A binder for this site on the MBL fold metallo-hydrolase from Nocardioides faces two kinds of chemistry. The target's strands present valine, leucine and isoleucine side chains, while the neighboring loops offer backbone amides, histidines and charged groups. The problem is to cover the greasy surface without leaving nearby polar groups buried and unpartnered.

Target sequence: PATHGFSSVVAIDLGDRVIELIHPGRGHTAGDLVVRVPDADVMVAGDLVEESDKPFIGDDSFPLEWPLTLDLVIGLMTASTVVVPGHGQLIDLDYVQDQRVELGIIAETIRDLASRGVPVSQALEQGEWPWDPALLASAVRLGYEHLPRAQKRLPLV

Starting minibinder, 66 residues: GSSSLTISPDGEITFSDDDDDGESSIKSIYFKDGKVYIRNYDEDDDRPYNSVIISKDDITIIRKKR

Predicted structure:
């Protein structure tokens, strides 16, 4: 099979149209991709964004990085960009920005709890979350696990 | 550790990372007969999902039921 080494972007030429496969960083998974169609101003984002529900933060997710990954995605868009999420209706820049804000609040809340010495076992209970805390168990566990040691007051137990 | 993108002989496009062989935010991308097909089907997820077909002339977005 053909393999293309790339540093973040691969272009595929379809003729009068080029598409870009872009790895903007980690968020939903380590291998997150968006597919950008510049001439049409369309972005296929998959599960990096969600319309039908809250973004799914699973065991393979990077909740502390996801907001930054979305910052890069947002930087590729205009107000006219049509975004195709993995599920649900088409969305736009404002929708993606709102979702980035929520994920940012989650990441910042995790950092704040950890910096104040709250054990991971108490974090869901003690945090103020933008979503139902039942959705955030993996986010909290992974967030604590992924934090640099200098940003924690107590070891995770 | 580096990222790589592979196009298989049947046109399937896969992304791999040294640290993680797992899933991407996009479940399936493949190239065939001048078109790119994107399909976000997951057998464990019964929500309708979006499929996208991109050719030099058209972009078709289809909301599929499981």
């Amino acid at each position: 099979p053909a393999t293309h080494g790339f540093s973040s972007v691969v272009a595929i030429d379809l003729g009068d149209r080029v598409i870009e496969l872009i790895h903007p960083g980690r968020g939903h998974t380590a291998g997150d991709l968006v597919v950008r169609v510049p001439d049409a101003d369309v972005m296929v984002a998959g599960d990096l964004v969600e319309e039908s529900d809250k973004p799914f933060i699973g065991d393979d997710s990077f909740p502390l990085e996801w907001p930054l990954t979305l910052d890069l995605v947002i930087g590729l868009m205009t107000a006219s960009t049509v975004v195709v999420p993995g599920h649900g209706q088409l969305i736009d820049l404002d929708y993606v920005q709102d979702q980035r804000v929520e994920l940012g609040i989650i990441a910042e809340t995790i950092r704040d709890l950890a910096s104040r010495g709250v054990p991971v076992s108490q974090a869901l209970e003690q945090g103020e979350w933008p979503w139902d805390p039942a959705l955030l168990a993996s986010a909290v566990r992974l967030g604590y696990e992924h934090l640099p040691r200098a940003q924690k007051r107590l070891p995770l137990v | 550790g580096s990222s790589s993108l592979t196009i298989s002989p049947d046109g399937e496009i896969t992304f791999s990372d040294d640290d993680d062989d797992g899933e991407s935010s996009i479940k399936s991308i493949y190239f065939k007969d001048g078109k790119v097909y994107i399909r976000n089907y997951d057998e464990d997820d019964d929500r309708p999902y979006n499929s996208v077909i991109i050719s030099k002339d058209d972009i078709t977005i289809i909301r599929k039921k499981r």

All structures and changes in binding here are computed, not measured. Each round makes substitutions in the parent, meaning the best binder design so far.

## Round 1: S3K/F15Y/S24Q

The predicted binding verdict for S3K/F15Y/S24Q is no real change. Binder K3 only grazes target F6 and H23, as the serine does. Y15 keeps the phenylalanine's contacts with target H23, G31 and L33 and adds F6. Binder Q24 trades a hydrogen bond to the target's G31 backbone for packing against L33. These differences may cancel or may each be minor, and the parent stays.

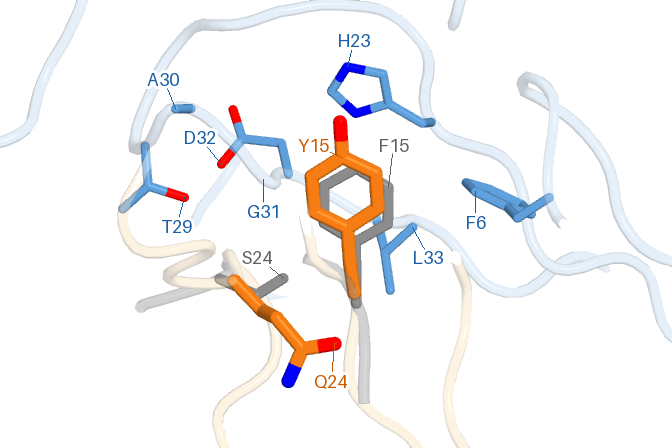
F15Y and S24Q near target F6, H23, G31 and L33, with old side chains gray, new ones orange and target residues blue. Dashes in these pictures mark polar contacts in a single prediction; only those that persist from model to model count as bonds in the text.

## Round 2: I38P/D57F/I59V

There is reason to expect that I38P/D57F/I59V makes binding far weaker. The variant cannot be placed reliably on the target, so only the old contacts offer clues. Binder I38 rests on target V35 and V44, and binder I59 on target R17, V37 and V42, while binder D57 hardly reaches the target. Proline lacks an amide hydrogen and could disrupt the binder's fourth strand, though its effect is not isolated. All three are dropped.

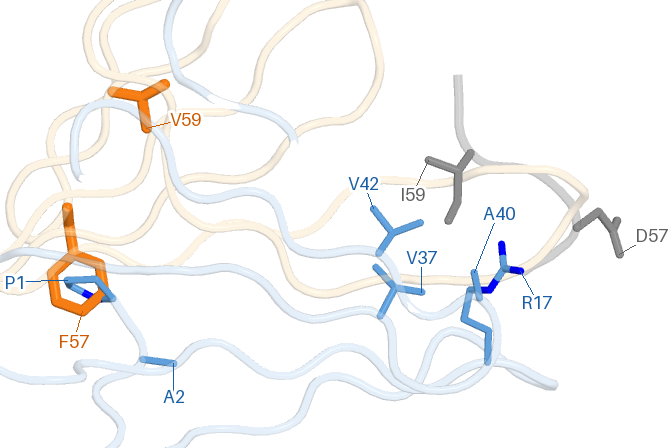
I59V and D57F, laid onto the parent's pose, near target R17, V37, A40 and V42.

## Round 3: F31W/R47T/R63L

When binding is modelled, F31W/R47T/R63L neither helps nor hurts. Binder T47 gives up the arginine's salt bridge to target E50 and hydrogen bonds to S52 and H87. Binder W31 keeps target I12 but loses L14, and binder position 63 moves from target G88 to Q89 and L90. New nonpolar packing may offset the lost polar bonds. The parent is unchanged.

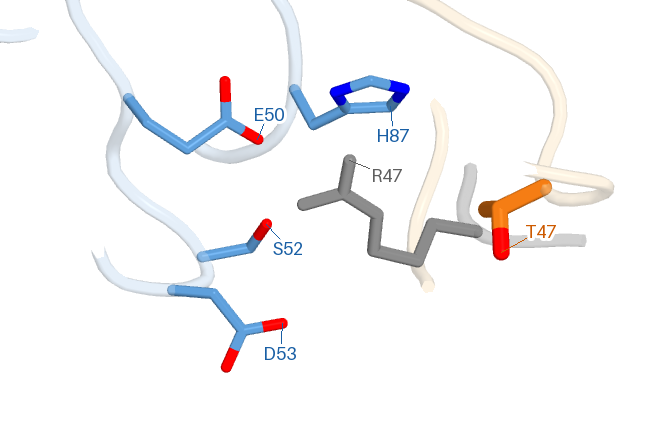
R47T beside target E50, S52, D53 and H87.

## Round 4: L5I

L5I, applied to the parent, yields a binder predicted to be tighter. The leucine, in the binder's first strand, lies against target V10 and L21. Isoleucine instead contacts target F6 and H23 and forms a backbone-to-backbone hydrogen bond with F6. Side chains branched at the beta carbon favor extended conformations, which may help this strand pair with the target. The variant becomes the parent.

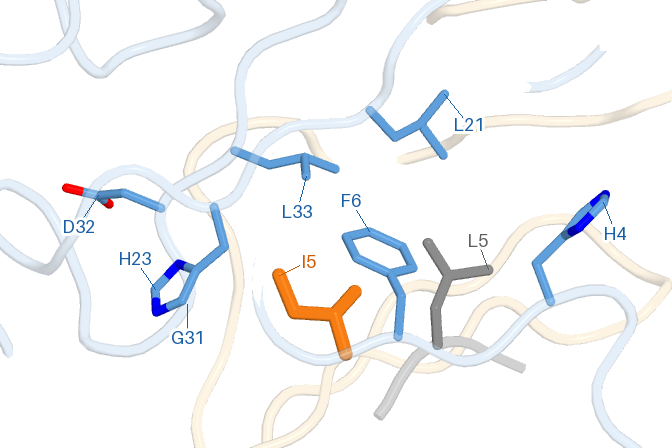
L5I among target H4, F6, L21 and H23.

## Round 5: F15V

For F15V, the computed verdict is worse binding. In the binder's second strand, F15 covers target H23, A30 and G31, whereas valine exchanges A30 for L33. Farther away, binder N40 loses its hydrogen bond to target D47. Either the smaller side chain or that distant loss could be responsible, and the parent keeps its phenylalanine.

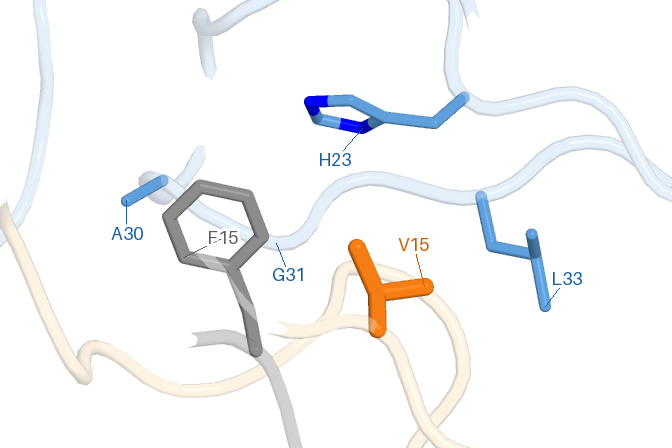
F15V beside target H23, A30, G31 and L33.

## Round 6: I7F/S25K/I59Y

I7F/S25K/I59Y can be expected to weaken binding greatly. No dependable bound structure emerges. In the parent, S25 nestles against target D32, D47 and L48 and hydrogen bonds to the backbones of L33 and D47, a setting where lysine may not fit. However, binder I7 pairs with target H4 and binder I59 meets target R17, V37 and V42, so either new ring could also do harm. None is kept.

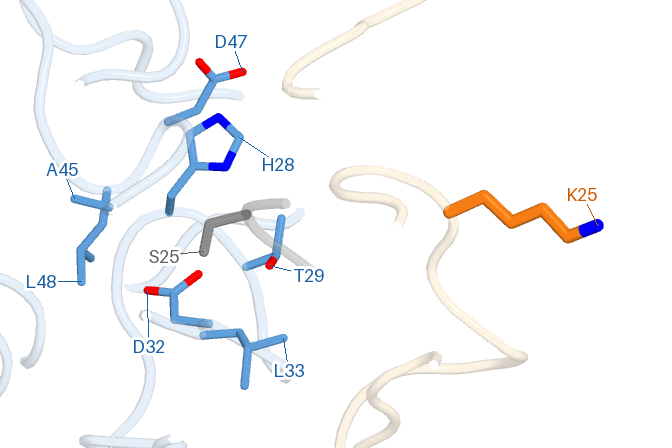
S25K, laid onto the parent's pose, among target D32, L33, D47 and L48.

## Round 7: S3Y/N50Y

Evaluated by computation, S3Y/N50Y hurts binding badly. N50, in the binder's fifth strand, hydrogen bonds to the target backbone at P85, G86 and G88. Tyrosine loses these bonds and lies against target V44, V84 and G86, and the salt bridge from binder R47 to target E50 also disappears. Binder Y3 gains packing on target H23, but the polar losses plausibly dominate. The pair is discarded.

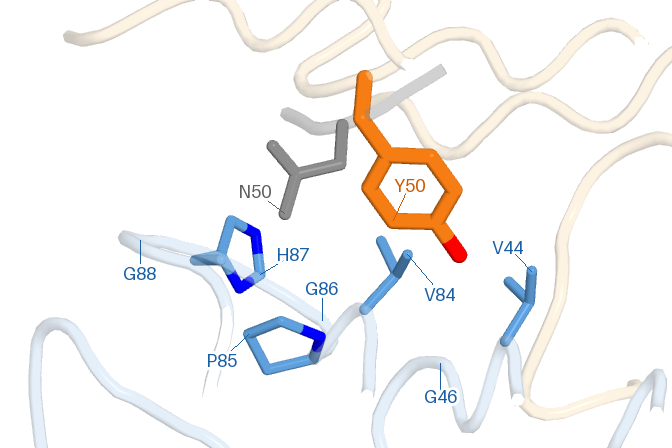
N50Y near target V44, V84, P85, G86 and G88.

## Round 8: S3Y/N40D

Applying S3Y/N40D gives a far looser binder in the prediction. Binder Y3 settles against target F6 and H23. In a binder loop, N40 hydrogen bonds to target D47, and aspartate replaces that bond with neighboring negative charges. Repulsion is a reasonable explanation, although S3Y is shared with the previous round and cannot be cleared. The parent stands.

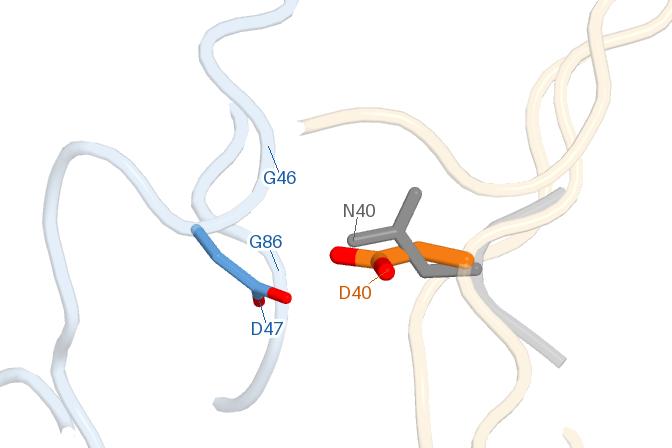
N40D beside target G46, D47 and G86.

## Round 9: F31M

The predicted verdict on F31M is that binding worsens. F31, in the binder's third strand, touches target H4 and I12, while methionine holds only I12. A flexible chain may cover this patch less well than a flat ring, and the substitution is left behind.

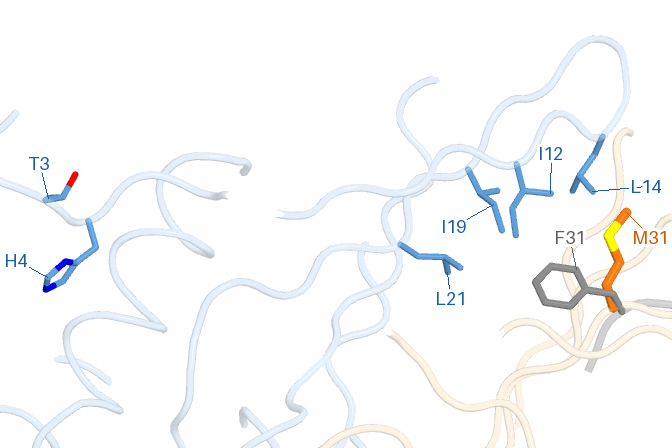
F31M near target H4, I12 and L14.

## Round 10: I7V

There are grounds to expect weaker binding from I7V. Binder I7 both packs against target H4 and pairs with its backbone, but valine makes no lasting target contact. Although only a methylene group shorter, it seems less able to hold this part of the first strand in place. Isoleucine stays.

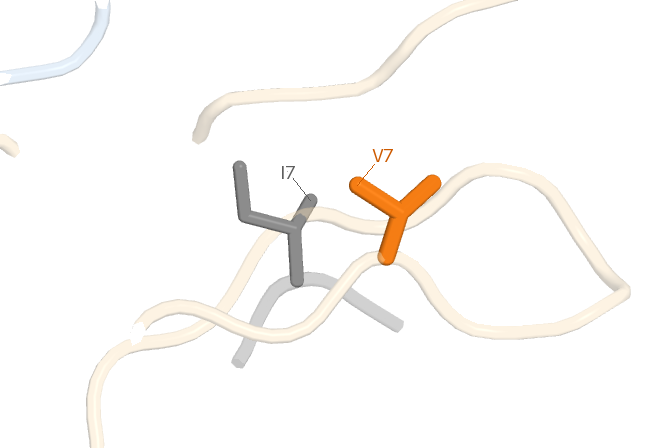
I7V, with the parent laid onto the new pose and no target residue close enough to draw.

## Round 11: G1S/N50Y

When binding is modelled for G1S/N50Y, the pair hurts it. Binder position 1 makes no stable contact either way, which points toward Y50. This time the ring lies along target V84, P85, G88 and L90, hydrogen bonding to the G88 and L90 backbones. That may not repay the asparagine's lost bonds to target P85 and G86, or the lost bond from binder N40 to target D47. The parent is retained.

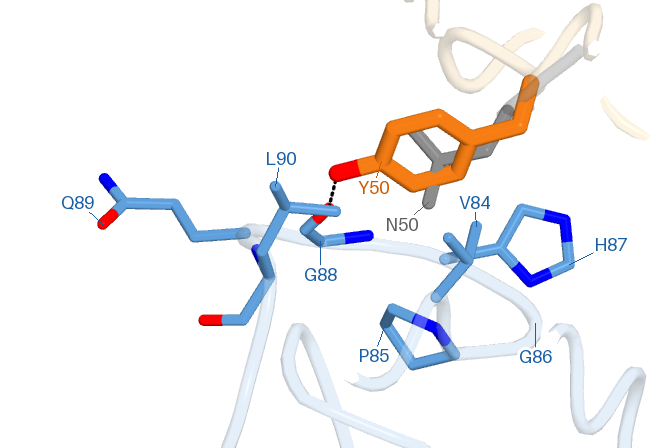
N50Y along target V84, P85, G88 and L90.

## Round 12: F15V/F31Y/N50Y

F15V/F31Y/N50Y, applied together, yields a binder predicted to hold the target more tightly. Binder V15 contacts target H23, G31 and L33. Binder Y31 keeps a ring on target I12 and exchanges H4 for L14. Binder Y50 again covers target V84, P85, G88 and L90, bonding to the G88 backbone. New hydrogen bonds also link binder S3 to target S8 and binder D17 to target H23.

Both F15V alone and N50Y in other pairings lower predicted binding, so it is tempting to credit F31Y. No variant isolates it, however, and the contacts do not fully explain the reversal. The substitutions may depend on one another, and all three enter the new parent.

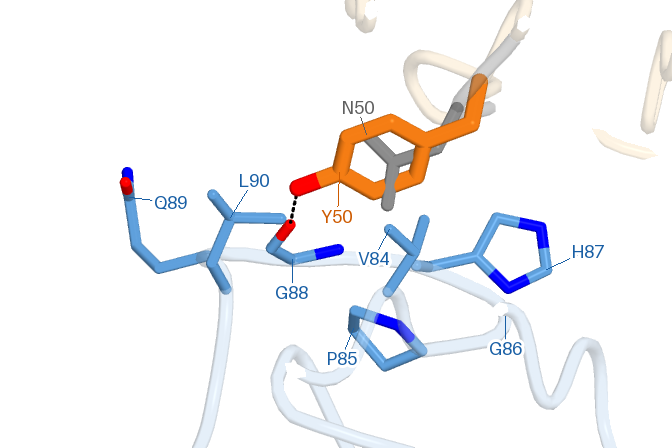
N50Y with the target segment from V84 to L90.

## Round 13: S3Y/G22V

The computed verdict for S3Y/G22V is improved binding. Binder Y3 holds a hydrogen bond to target S8 through its backbone and spreads over H23, R26 and A30. In the binder loop, V22 rests on target A30 and G31, where glycine only brushes G31. The added coverage seems to outweigh the contacts that binder V15 and D17 lose with target H23. Both substitutions carry forward, though given rounds 7 and 8, tyrosine cannot be assumed to help on its own.

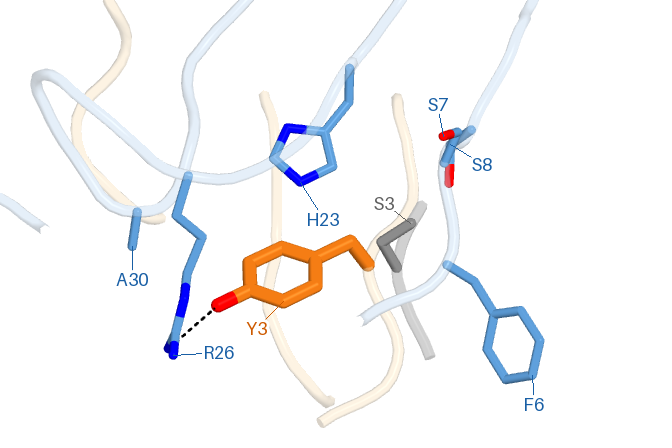
S3Y near target S8, H23, R26 and A30.

## Round 14: S55T

S55T is expected to make binding neither stronger nor weaker. This residue in the binder's fifth strand hydrogen bonds to target R17 through its backbone, which threonine does too. The extra methyl group appears to add nothing, and the parent stays.

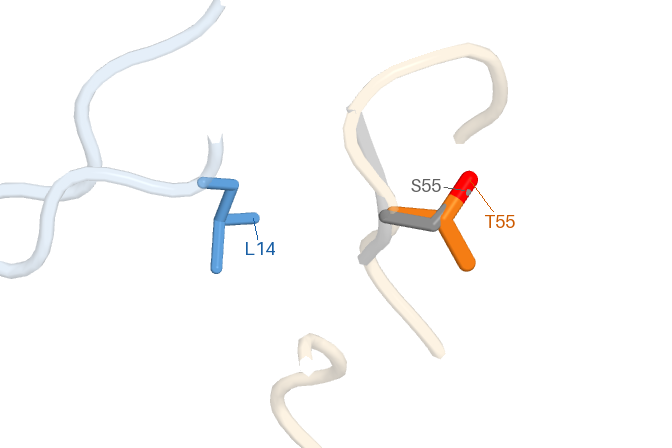
S55T near target L14.

## Round 15: T14S

In the computed evaluation, T14S neither helps nor hurts binding. Position 14 lies in the binder's second strand, and neither side chain makes sustained contact with the target. Strand residues alternate in direction, so with binder I13 and V15 facing the target, this one probably points away. The substitution is not adopted.

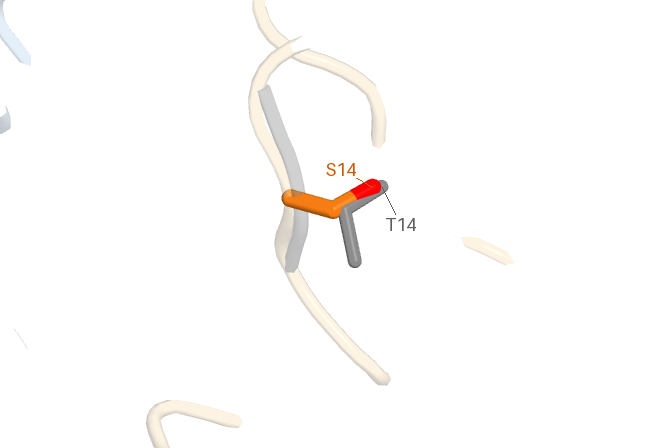
T14S, with no target residue near enough to be shown.

## Round 16: G1S/N40D/S55T

Applying G1S/N40D/S55T yields a binder predicted to match the parent. Binder S1 stays off the interface, and T55 keeps the backbone bond to target R17. Binder D40 again sits near the like charge of target D47. Unlike in round 8, though, this parent's N40 only skims target G46 and G86 and has no bond to D47 to lose, which may explain the tolerance. The parent remains.

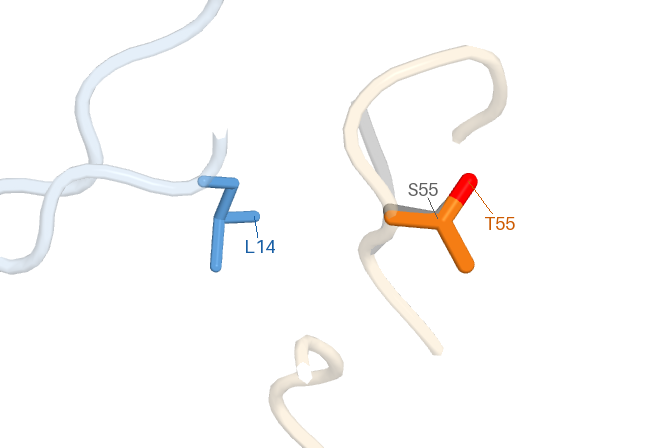
S55T shown with target L14.

## Round 17: R47H

For R47H, the predicted verdict is poorer binding. From its binder loop, R47 forms salt bridges with target E50 and D53 and hydrogen bonds with S52 and H87. Histidine, shorter and mostly neutral, keeps no steady contact. The loss of charge pairing is a likely cost, but threonine is tolerated here in round 3. That variant has other substitutions that may compensate, and its parent lacks the bridge to target D53. Arginine stays.

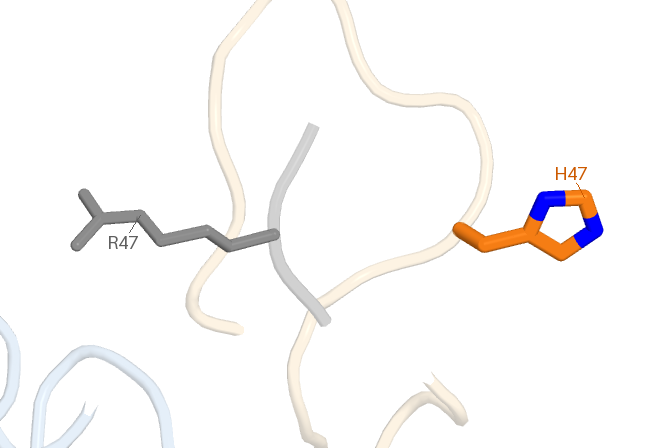
R47H, with the parent laid onto the new pose and no target residue within drawing range.

## Round 18: I5L/I38F/Y50F

There is reason to expect far weaker binding from I5L/I38F/Y50F. Binder I5 by now touches target S8, V10, L21, I22, H23 and L33. Leucine keeps only L21 of these, shifting toward target H4 and F6. Binder F38 holds target V44 but loses V35. Binder F50 still packs broadly but, lacking the hydroxyl, loses the hydrogen bond to target G88. Round 4 makes I5L a suspect, yet the blame cannot be divided. All three are rejected.

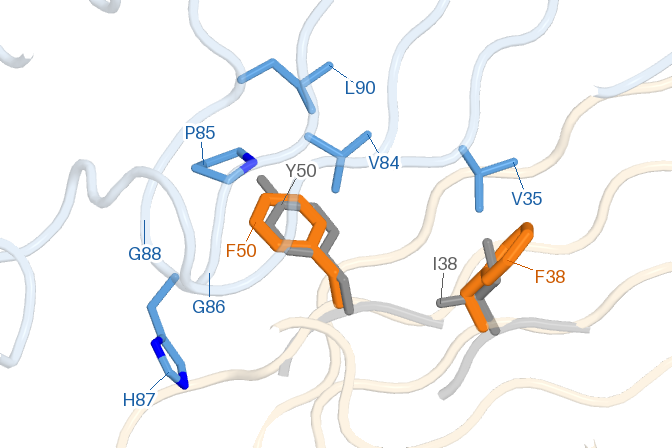
Y50F and I38F near target V35, V84, P85, G88 and L90.

## The best design and what the target favors

The best design is the parent from round 13. It carries S3Y/L5I/F15V/G22V/F31Y/N50Y and is predicted to bind far better than the start, with a confidently modelled interface.

Final sequence: GSYSITISPDGEITVSDDDDDVESSIKSIYYKDGKVYIRNYDEDDDRPYYSVIISKDDITIIRKKR

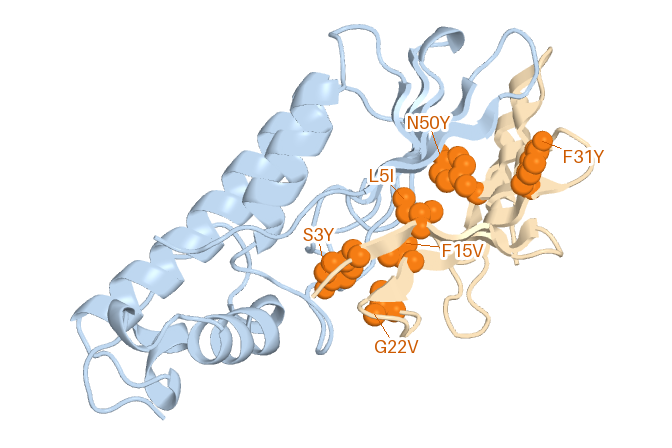
The whole final complex, with the target pale blue, the binder pale orange and side chains that differ from the start as orange spheres.

The predictions favor branched nonpolar side chains along the target's strands and N-terminal stretch. Single substitutions give the clearest evidence: isoleucine beats leucine at binder position 5 and valine at position 7. Binder I38, V52, I54 and I59 cover target V35, V37, V42 and V44, though none is tested alone. Binder position 31, against target I12, appears to prefer an aromatic ring to methionine.

At the target's loops, the favored design keeps a small serine at binder position 25, bonded to the backbone around target L33 and D47, and a long, positive arginine at position 47, reaching target E50 and D53. Binder V15, Y31 and Y50 are supported only as a set, as are Y3 and V22, so they are best carried together.

The predictions argue against histidine at binder position 47, and against aspartate at position 40 where it would replace a hydrogen bond to target D47. Less certainly, because the evidence comes from combinations, they discourage proline or a bulky ring at binder position 38 and a long, charged side chain at position 25. Conservative changes at binder positions 1, 14 and 55, whose side chains do not engage the target, offer no predicted gain.